# Side-chain swaps in a minibinder against a PilT domain protein

The surface this binder covers is mostly helical, with leucines, alanines and aromatic residues lying among charged side chains. It belongs to a PilT protein domain-containing protein from Comamonadaceae.

Target sequence: MRVLVDTNALIYLLDKRSPRNIQDRLKGLVEDIDKTRGQLIIPTLVVTEYLVGAGSAGKALLDALMSSRFVLVAPFDHVAAEECAAMQATANATGNKRHPLGRNTAWQKVKVDRQILAIAKVRNASVVADDEDVCKLAKDWGIPFATTSELPLPEWAKQLHLVGVPPPSINSPTTLRPIKV

Starting binder, 92 residues: GKEIVEDIFDFLLQWYEFPAFPKKHKKIVKEYNLEKLKKEFEEGGDKKEIIKKLEDLRKRLEEEQKKSGPLAEALFFIQTVKVLIKEIEKEL

Backbone model:
Amino acid sequence: MRVLVDTNALIYLLDKRSPRNIQDRLKGLVEDIDKTRGQLIIPTLVVTEYLVGAGSAGKALLDALMSSRFVLVAPFDHVAAEECAAMQATANATGNKRHPLGRNTAWQKVKVDRQILAIAKVRNASVVADDEDVCKLAKDWGIPFATTSELPLPEWAKQLHLVGVPPPSINSPTTLRPIKV
Amino acid sequence: GKEIVEDIFDFLLQWYEFPAFPKKHKKIVKEYNLEKLKKEFEEGGDKKEIIKKLEDLRKRLEEEQKKSGPLAEALFFIQTVKVLIKEIEKEL
């Protein structure tokens, strides 16, 4: 399986402070990629966005990830540019385009979102993204997609999230049981 | 810098604790007590000795991968240990 991640998904994977439930879902995704001998695809555009906000440790972790054999760092190349142009032309013809809300940042974001999805389309990849606009555009382009919270929680994580959790203040006797390893 | 090294140690400590991390690789990692190595680094311990232990860890994990095949969680951990070693070497 081939899965492209946006900047938010990449941050969740690499940042030690990310919500554990989300990280476990992303680790489940990496496990599934490995089982299928697939690829985690990181667009160079996403590398740029990640590095803008990353500290030196974050850069070092990204370097380690990109050196891993299951990771493909994918540029916005000529083939992706042609696909992006074709998809934009179809959107213009059908009136299915996003208008900036009077802001240059929104327009530039729409351009970046299209480029990321063009890379996914050319690579026959599904998309994991937490951006509503990326997801909506993926749907319009017929690209399979999910948010990080919509990723399946792997079976080992379902048991982990129950083990060692103190009882809720309501005290439900069926909700907190130790799980045998 | 020193902070970079400490942050990478923290990531490694969190990463190998995930249940999807391969059990045989996890046993090997535990033998090296990464938390103790981080503390030795923070306290100005012998950086060359810390590097030697981390290289031994990397070698043992790579040997285990030859037996089990490359597992993505363990492979990423190994690449991160290589990066950690390089960052400590900058502090020599």
């Amino acid at each position: 399986m081939r899965v492209l991640v946006d900047t938010n998904a990449l941050i969740y994977l690499l940042d030690k402070r990310s919500p554990r439930n989300i990280q476990d879902r992303l680790k489940g995704l990496v496990e599934d990629i490995d089982k299928t001998r697939g690829q985690l695809i990181i667009p160079t555009l996403v590398v740029t966005e990640y590095l803008v906000g990353a500290g030196s440790a974050g850069k070092a972790l990204l370097d380690a990830l990109m050196s891993s054999r299951f990771v493909l760092v994918a540029p916005f190349d000529h083939v992706a540019a042609e696909e992006c142009a074709a998809m934009q032309a179809t959107a213009n013809a059908t009136g299915n385009k996003r208008h900036p809300l009077g802001r240059n940042t929104a327009w530039q974001k729409v351009k970046v979102d299209r480029q990321i999805l063009a890379i996914a389309k050319v690579r026959n990849a599904s998309v994991v993204a937490d951006d509503e606009d990326v997801c909506k555009l993926a749907k319009d382009w017929g690209i399979p997609f999910a948010t990080t919270s919509e990723l399946p929680l792997p079976e080992w994580a379902k048991q982990l999230h129950l083990v060692g959790v103190p009882p809720p203040s309501i005290n439900s006797p069926t909700t907190l049981r130790p799980i045998k390893v | 810098g020193k902070e970079i090294v400490e942050d990478i140690f923290d990531f490694l400590l969190q990463w190998y604790e995930f249940p999807a991390f391969p059990k045989k690789h996890k046993k090997i990692v535990k033998e090296y007590n990464l938390e103790k190595l981080k503390k030795e680094f923070e306290e100005g311990g012998d950086k060359k000795e810390i590097i030697k232990k981390l290289e031994d860890l990397r070698k043992r994990l790579e040997e285990e991968q030859k037996k089990s095949g490359p597992l993505a969680e363990a492979l990423f951990f190994i690449q991160t240990v290589k990066v950690l070693i390089k960052e400590i070497e900058k502090e020599l």

Every structure and binding outcome here was computed, and none was measured. Each mutant was made from the best design so far, the incumbent, and ranked against it. Swaps always refer to the binder.

## A20F

Binder loop residue A20 rested against target W156. The predicted effect of A20F on binding was a large reduction. The mutant could not be placed confidently on the target, so it is only a guess that the ring was too bulky.

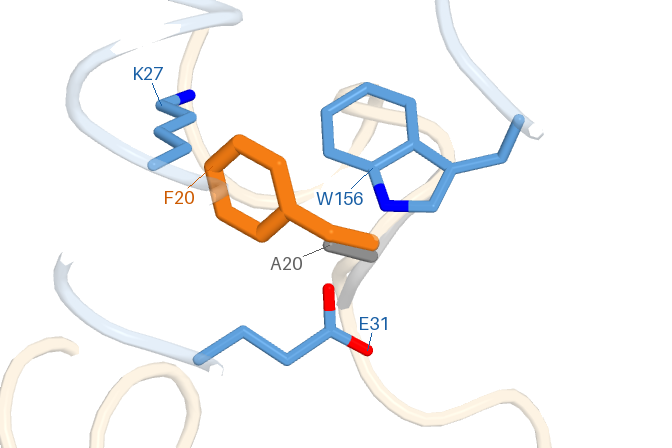
A20F laid onto the incumbent's pose, with the old side chain in gray, the new one in orange and target K27, E31 and W156 in blue. Only one of the repeated predictions is pictured each time, with dashes for its possible hydrogen bonds; the text counts only contacts that most of the models share.

## F76I

F76, on binder helix 5, sat against target L14, A64 and L65. Predicted affinity with F76I was far lower. No reliable pose emerged, but a shorter, branched side chain may have filled this hydrophobic patch poorly.

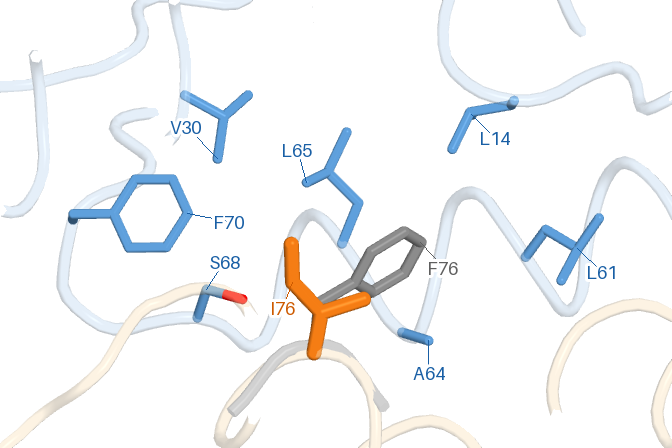
F76I with target L14, A64, L65 and nearby residues.

## Q79N

Q79, also on helix 5, touched target A64 and S67. Grafting Q79N onto the incumbent left its modelled grip about the same, and the swap was dropped. Asparagine kept both contacts and hydrogen-bonded to the S67 backbone, while binder I4 picked up target A57. Either amide apparently suited the spot.

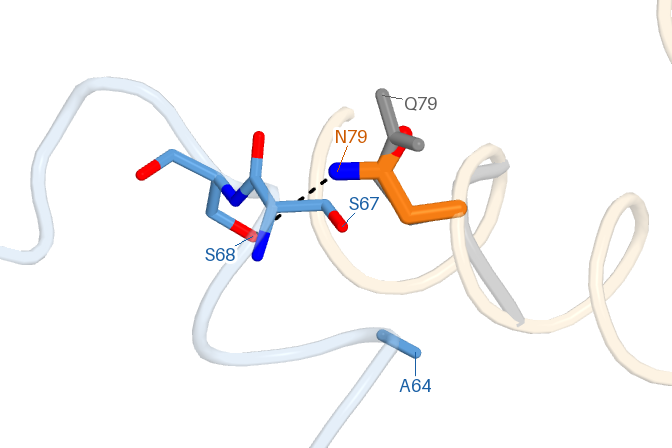
Q79N with target A64, S67 and S68.

## W15G

W15, on binder helix 1, leaned on target L13 and K27. W15G was predicted to be a setback. Its placement was uncertain; glycine probably gave up a broad contact surface and may also have loosened the helix.

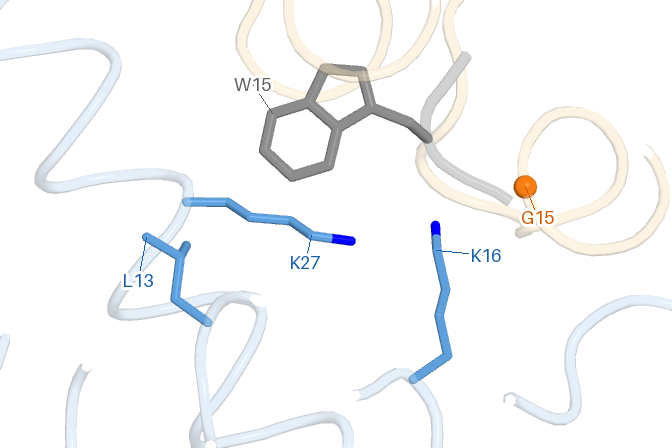
W15G with target L13, K16 and K27.

## Q14D/E73F

Q14 on helix 1 touched target K16, while E73 on helix 5 sat near the like charge of target D34. With both swaps, the complex was predicted to be far more stable, and this mutant became the incumbent.

Binder D14 formed salt bridges with target R20 and K27, and binder F73 lay across target K27, V30 and E31. Binder L75 lost touch with target S68. New charge pairing, relief of repulsion and added nonpolar contact could all have helped, but this mutant alone could not apportion the credit.

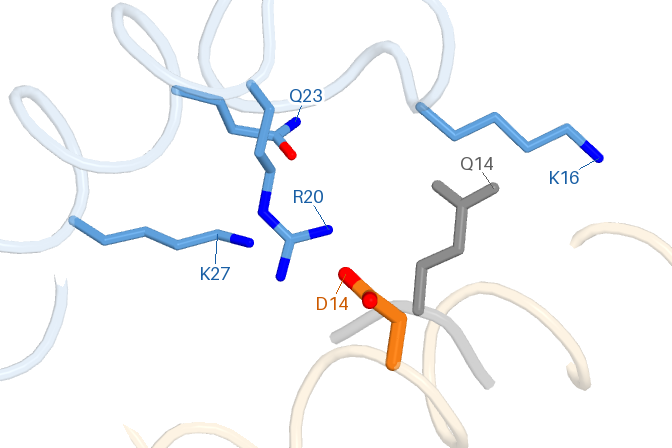
Q14D with target K16, R20, Q23 and K27.

## F73L

The newly installed F73 spanned target K27, V30 and E31. The computed effect of F73L was roughly neutral, so phenylalanine stayed. Leucine reached only V30, and binder L75 lost target R69. Covering V30 without putting a negative charge near target D34 may have been most of this position's job.

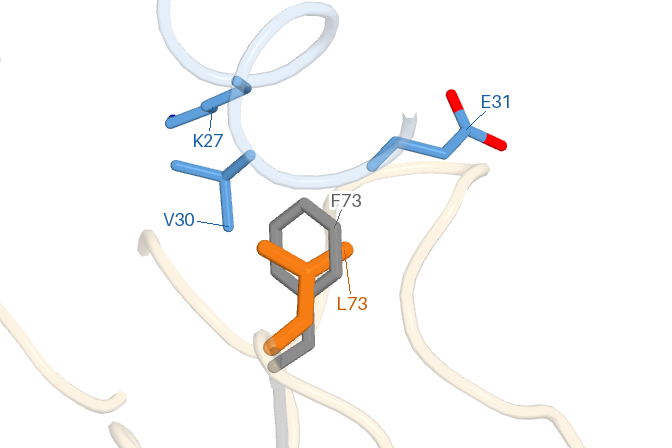
F73L with target K27, V30 and E31.

## D14A

Binder D14 paired with target R20 and K27. D14A had far lower predicted affinity than the incumbent. Alanine lost both salt bridges and only grazed K27, which suggests that the carboxylate mattered in its own right.

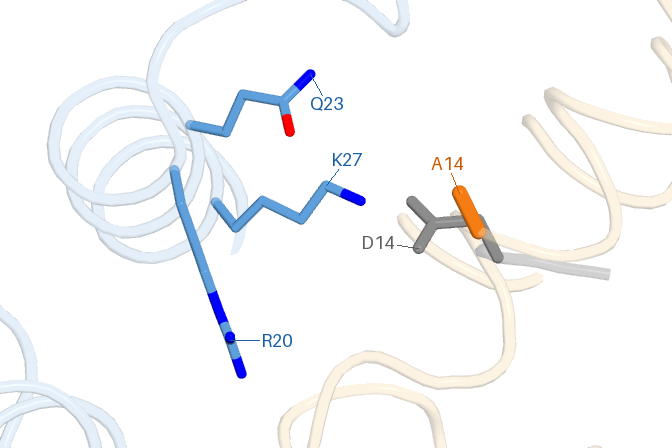
D14A with target R20, Q23 and K27.

## F18S

Binder loop residue F18 lay against target K27 and W156. Adding F18S improved the modelled grip, making this the new incumbent. Serine hardly reached either residue, so the contacts did not explain the gain. Perhaps the loop settled more easily without the ring.

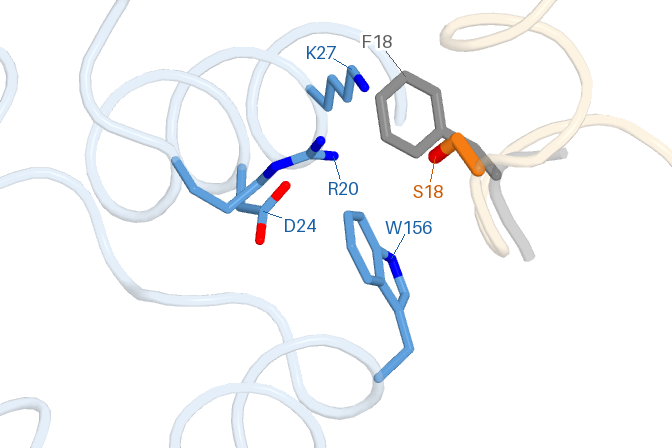
F18S with target R20, D24, K27 and W156.

## F76Q/T80Y

On helix 5, F76 covered target L14, A64 and L65, while T80 just brushed target L61 and A64. The pair was predicted to be a major setback, and it yielded no trustworthy pose. A polar amide on the hydrophobic patch, crowding by tyrosine, or both could have been responsible.

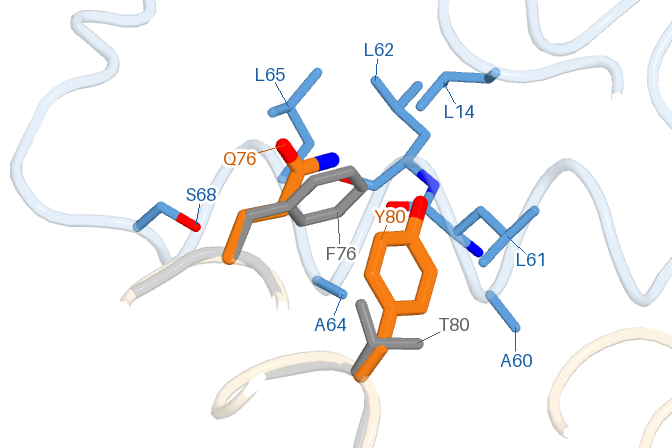
F76Q/T80Y laid onto the incumbent's pose, with target residues including L14, L61, A64 and L65.

## F76N

Here the F76 ring on target L14, A64 and L65 was swapped alone. With asparagine, the complex was expected to be much less stable. The new side chain only skimmed target A64, L65, S68 and F70, although binder I4 gained target A57. Asparagine was probably too small and polar for this patch.

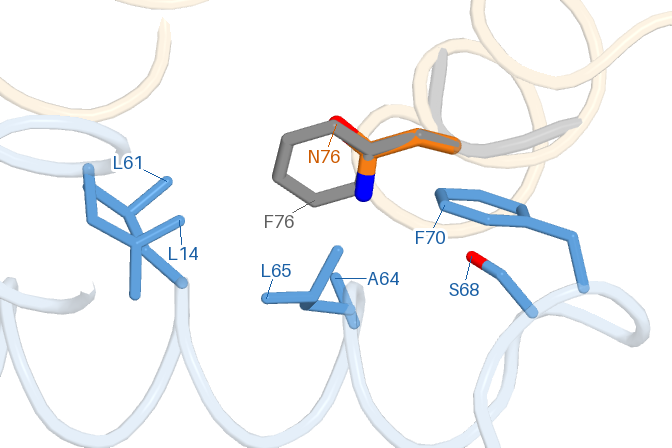
F76N with target L14, L61, A64, L65, S68 and F70.

## A72P/F76I

A72 on helix 5 touched target D34 and F70 and made a backbone hydrogen bond to D34; binder F76 contacted target L14, A64 and L65. The predicted effect of the pair was a large reduction in binding.

Proline touched target V30, D34 and F70 but lacked the hydrogen bond, consistent with having no backbone NH. Isoleucine reached target L65 and F70 while missing L14 and A64. Binder D14 also lost its salt bridge to target K27, and binder L75 shifted from target F70 to S68. Since F76I had already fared badly alone, proline's share of the damage was unclear.

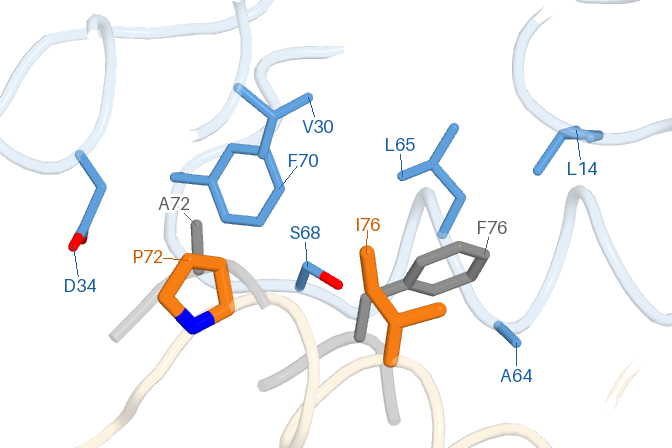
A72P/F76I with target residues including L14, D34, L65 and F70.

## A20P

In the incumbent's loop, A20 now touched target E31 as well as W156. Predicted affinity was higher with A20P, and it became the incumbent. Proline kept both contacts, and binder S18 gained a hydrogen bond to target K27. Its compact ring restricts the backbone and may have steadied the loop without the bulk of phenylalanine.

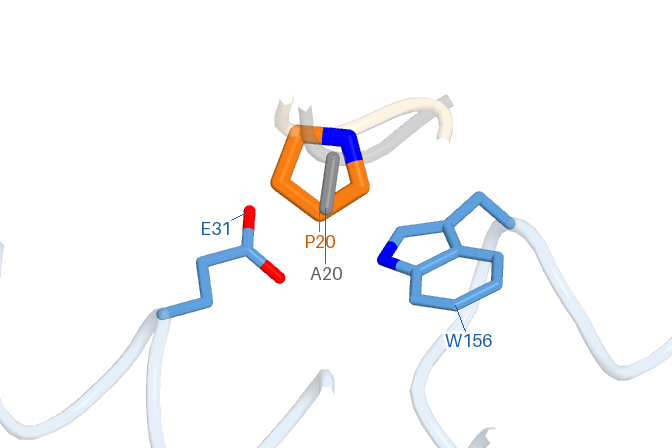
A20P with target E31 and W156.

## P19L

Next door in the loop, P19 rested on target W156. Putting P19L into the incumbent loosened its predicted grip. Leucine still touched W156, so the contacts offered no explanation, though a more flexible loop is plausible.

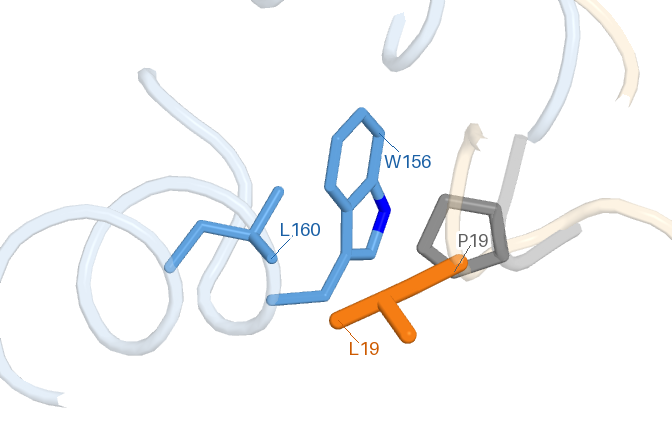
P19L with target W156 and L160.

## F11N

F11 on helix 1 nestled against target L14 and L61. F11N came out as a predicted setback. Asparagine kept L61 and hydrogen-bonded to the L14 backbone, while binder S18 lost its packing against target K27. The new hydrogen bond probably could not repay the loss of a ring between two leucines.

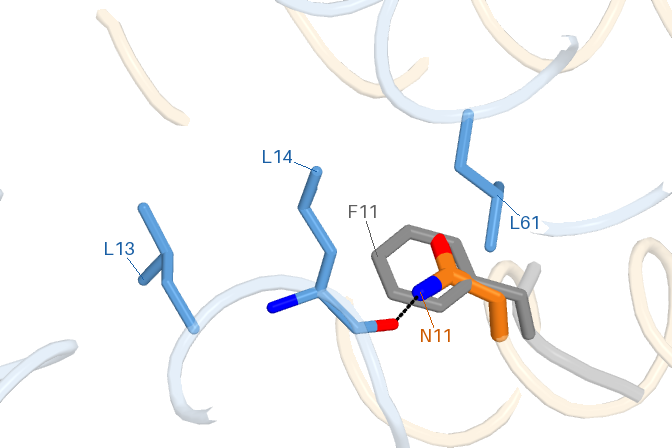
F11N with target L13, L14 and L61.

## D10H

D10 on helix 1 had begun in a salt bridge with target K16 but scarcely reached it in the incumbent. With D10H, the modelled complex was about as stable as before, and the swap was not kept. Histidine lay against K16, and binder D7 formed a salt bridge with that lysine, suggesting a tolerant edge of the interface.

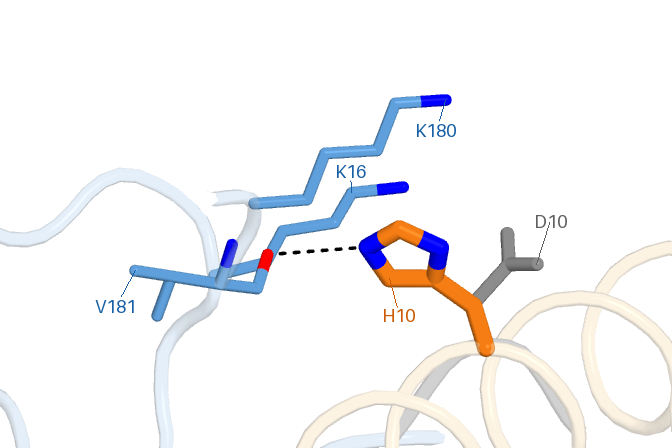
D10H with target K16, K180 and V181.

## A72R

Binder A72 sat against target D34 and F70, its backbone hydrogen-bonded to D34. The computed effect of A72R was a reduction in binding. Arginine kept those interactions, reached target I33 and R37, and hydrogen-bonded to the target backbone at R37 and G38, while binder F73 lost target E31. The added contacts did not account for the result; immobilizing a long, charged side chain may have cost more than it returned.

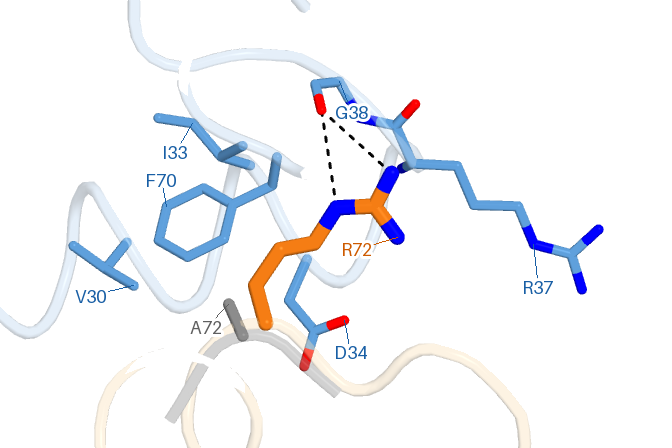
A72R with target V30, I33, D34, R37, G38 and F70.

## F73W

Binder F73 covered target K27, V30 and E31. F73W had lower predicted affinity than the incumbent. Tryptophan kept K27 and V30 but lost E31, and binder S18 no longer packed against K27. Given that leucine was tolerated, the larger ring may have exceeded the available space.

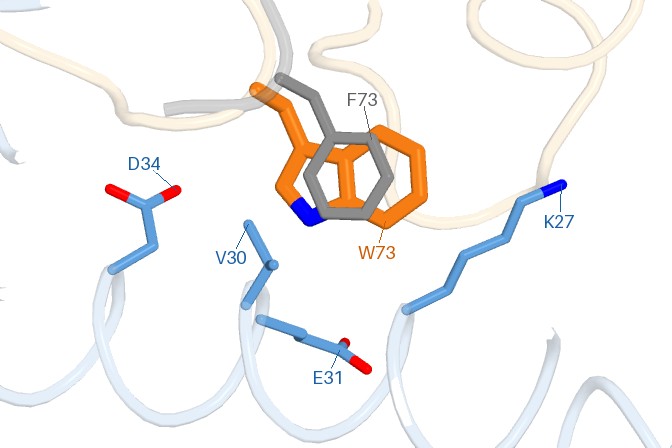
F73W with target K27, V30, E31 and D34.

## S18Y/F76M

Binder loop residue S18 touched and hydrogen-bonded to target K27, while F76 on helix 5 covered target L14, A64 and L65. Grafting on both swaps greatly loosened the modelled grip.

Tyrosine hydrogen-bonded to target D24 and K27 and lay against K27 and W156, and binder D7 gained a salt bridge with target K16. Methionine kept target A64 and L65 but missed L14. That loss fitted the other F76 swaps, though restoring a ring at binder position 18 could also have hurt.

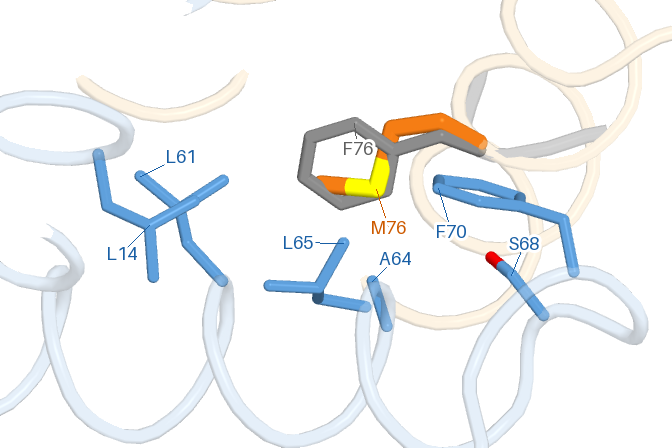
F76M with target L14, A64, L65 and nearby residues.

## Q14D/F18S/A20P/E73F and what the target wants

The best design overall carried Q14D/F18S/A20P/E73F. It ranked far above the start, and its interface was predicted with confidence.

Final sequence: GKEIVEDIFDFLLDWYESPPFPKKHKKIVKEYNLEKLKKEFEEGGDKKEIIKKLEDLRKRLEEEQKKSGPLAFALFFIQTVKVLIKEIEKEL

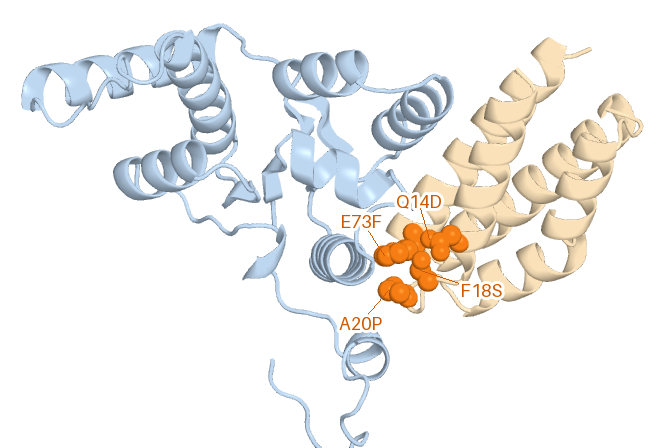
The final complex, with the target in pale blue, the binder in pale orange and the side chains changed by Q14D/F18S/A20P/E73F as orange spheres.

The predictions favored aromatic binder residues over the target's leucines: F76 on target L14, A64 and L65, F11 on target L14 and L61, and W15 on target L13 and K27. Every mutant that replaced F76 fared far worse. Beside these, they favored aspartate at binder position 14 to pair with target R20 and K27, and phenylalanine or leucine at 73 over target V30. In the binder loop, the preference was for a small serine at 18 and prolines at 19 and 20 against target W156. Binder positions 10 and 79 tolerated the swaps tried.

The predictions argued against shrinking the aromatic anchors or making them polar, removing the charge at binder position 14, and adding bulk through phenylalanine at 20, arginine at 72 or tryptophan at 73.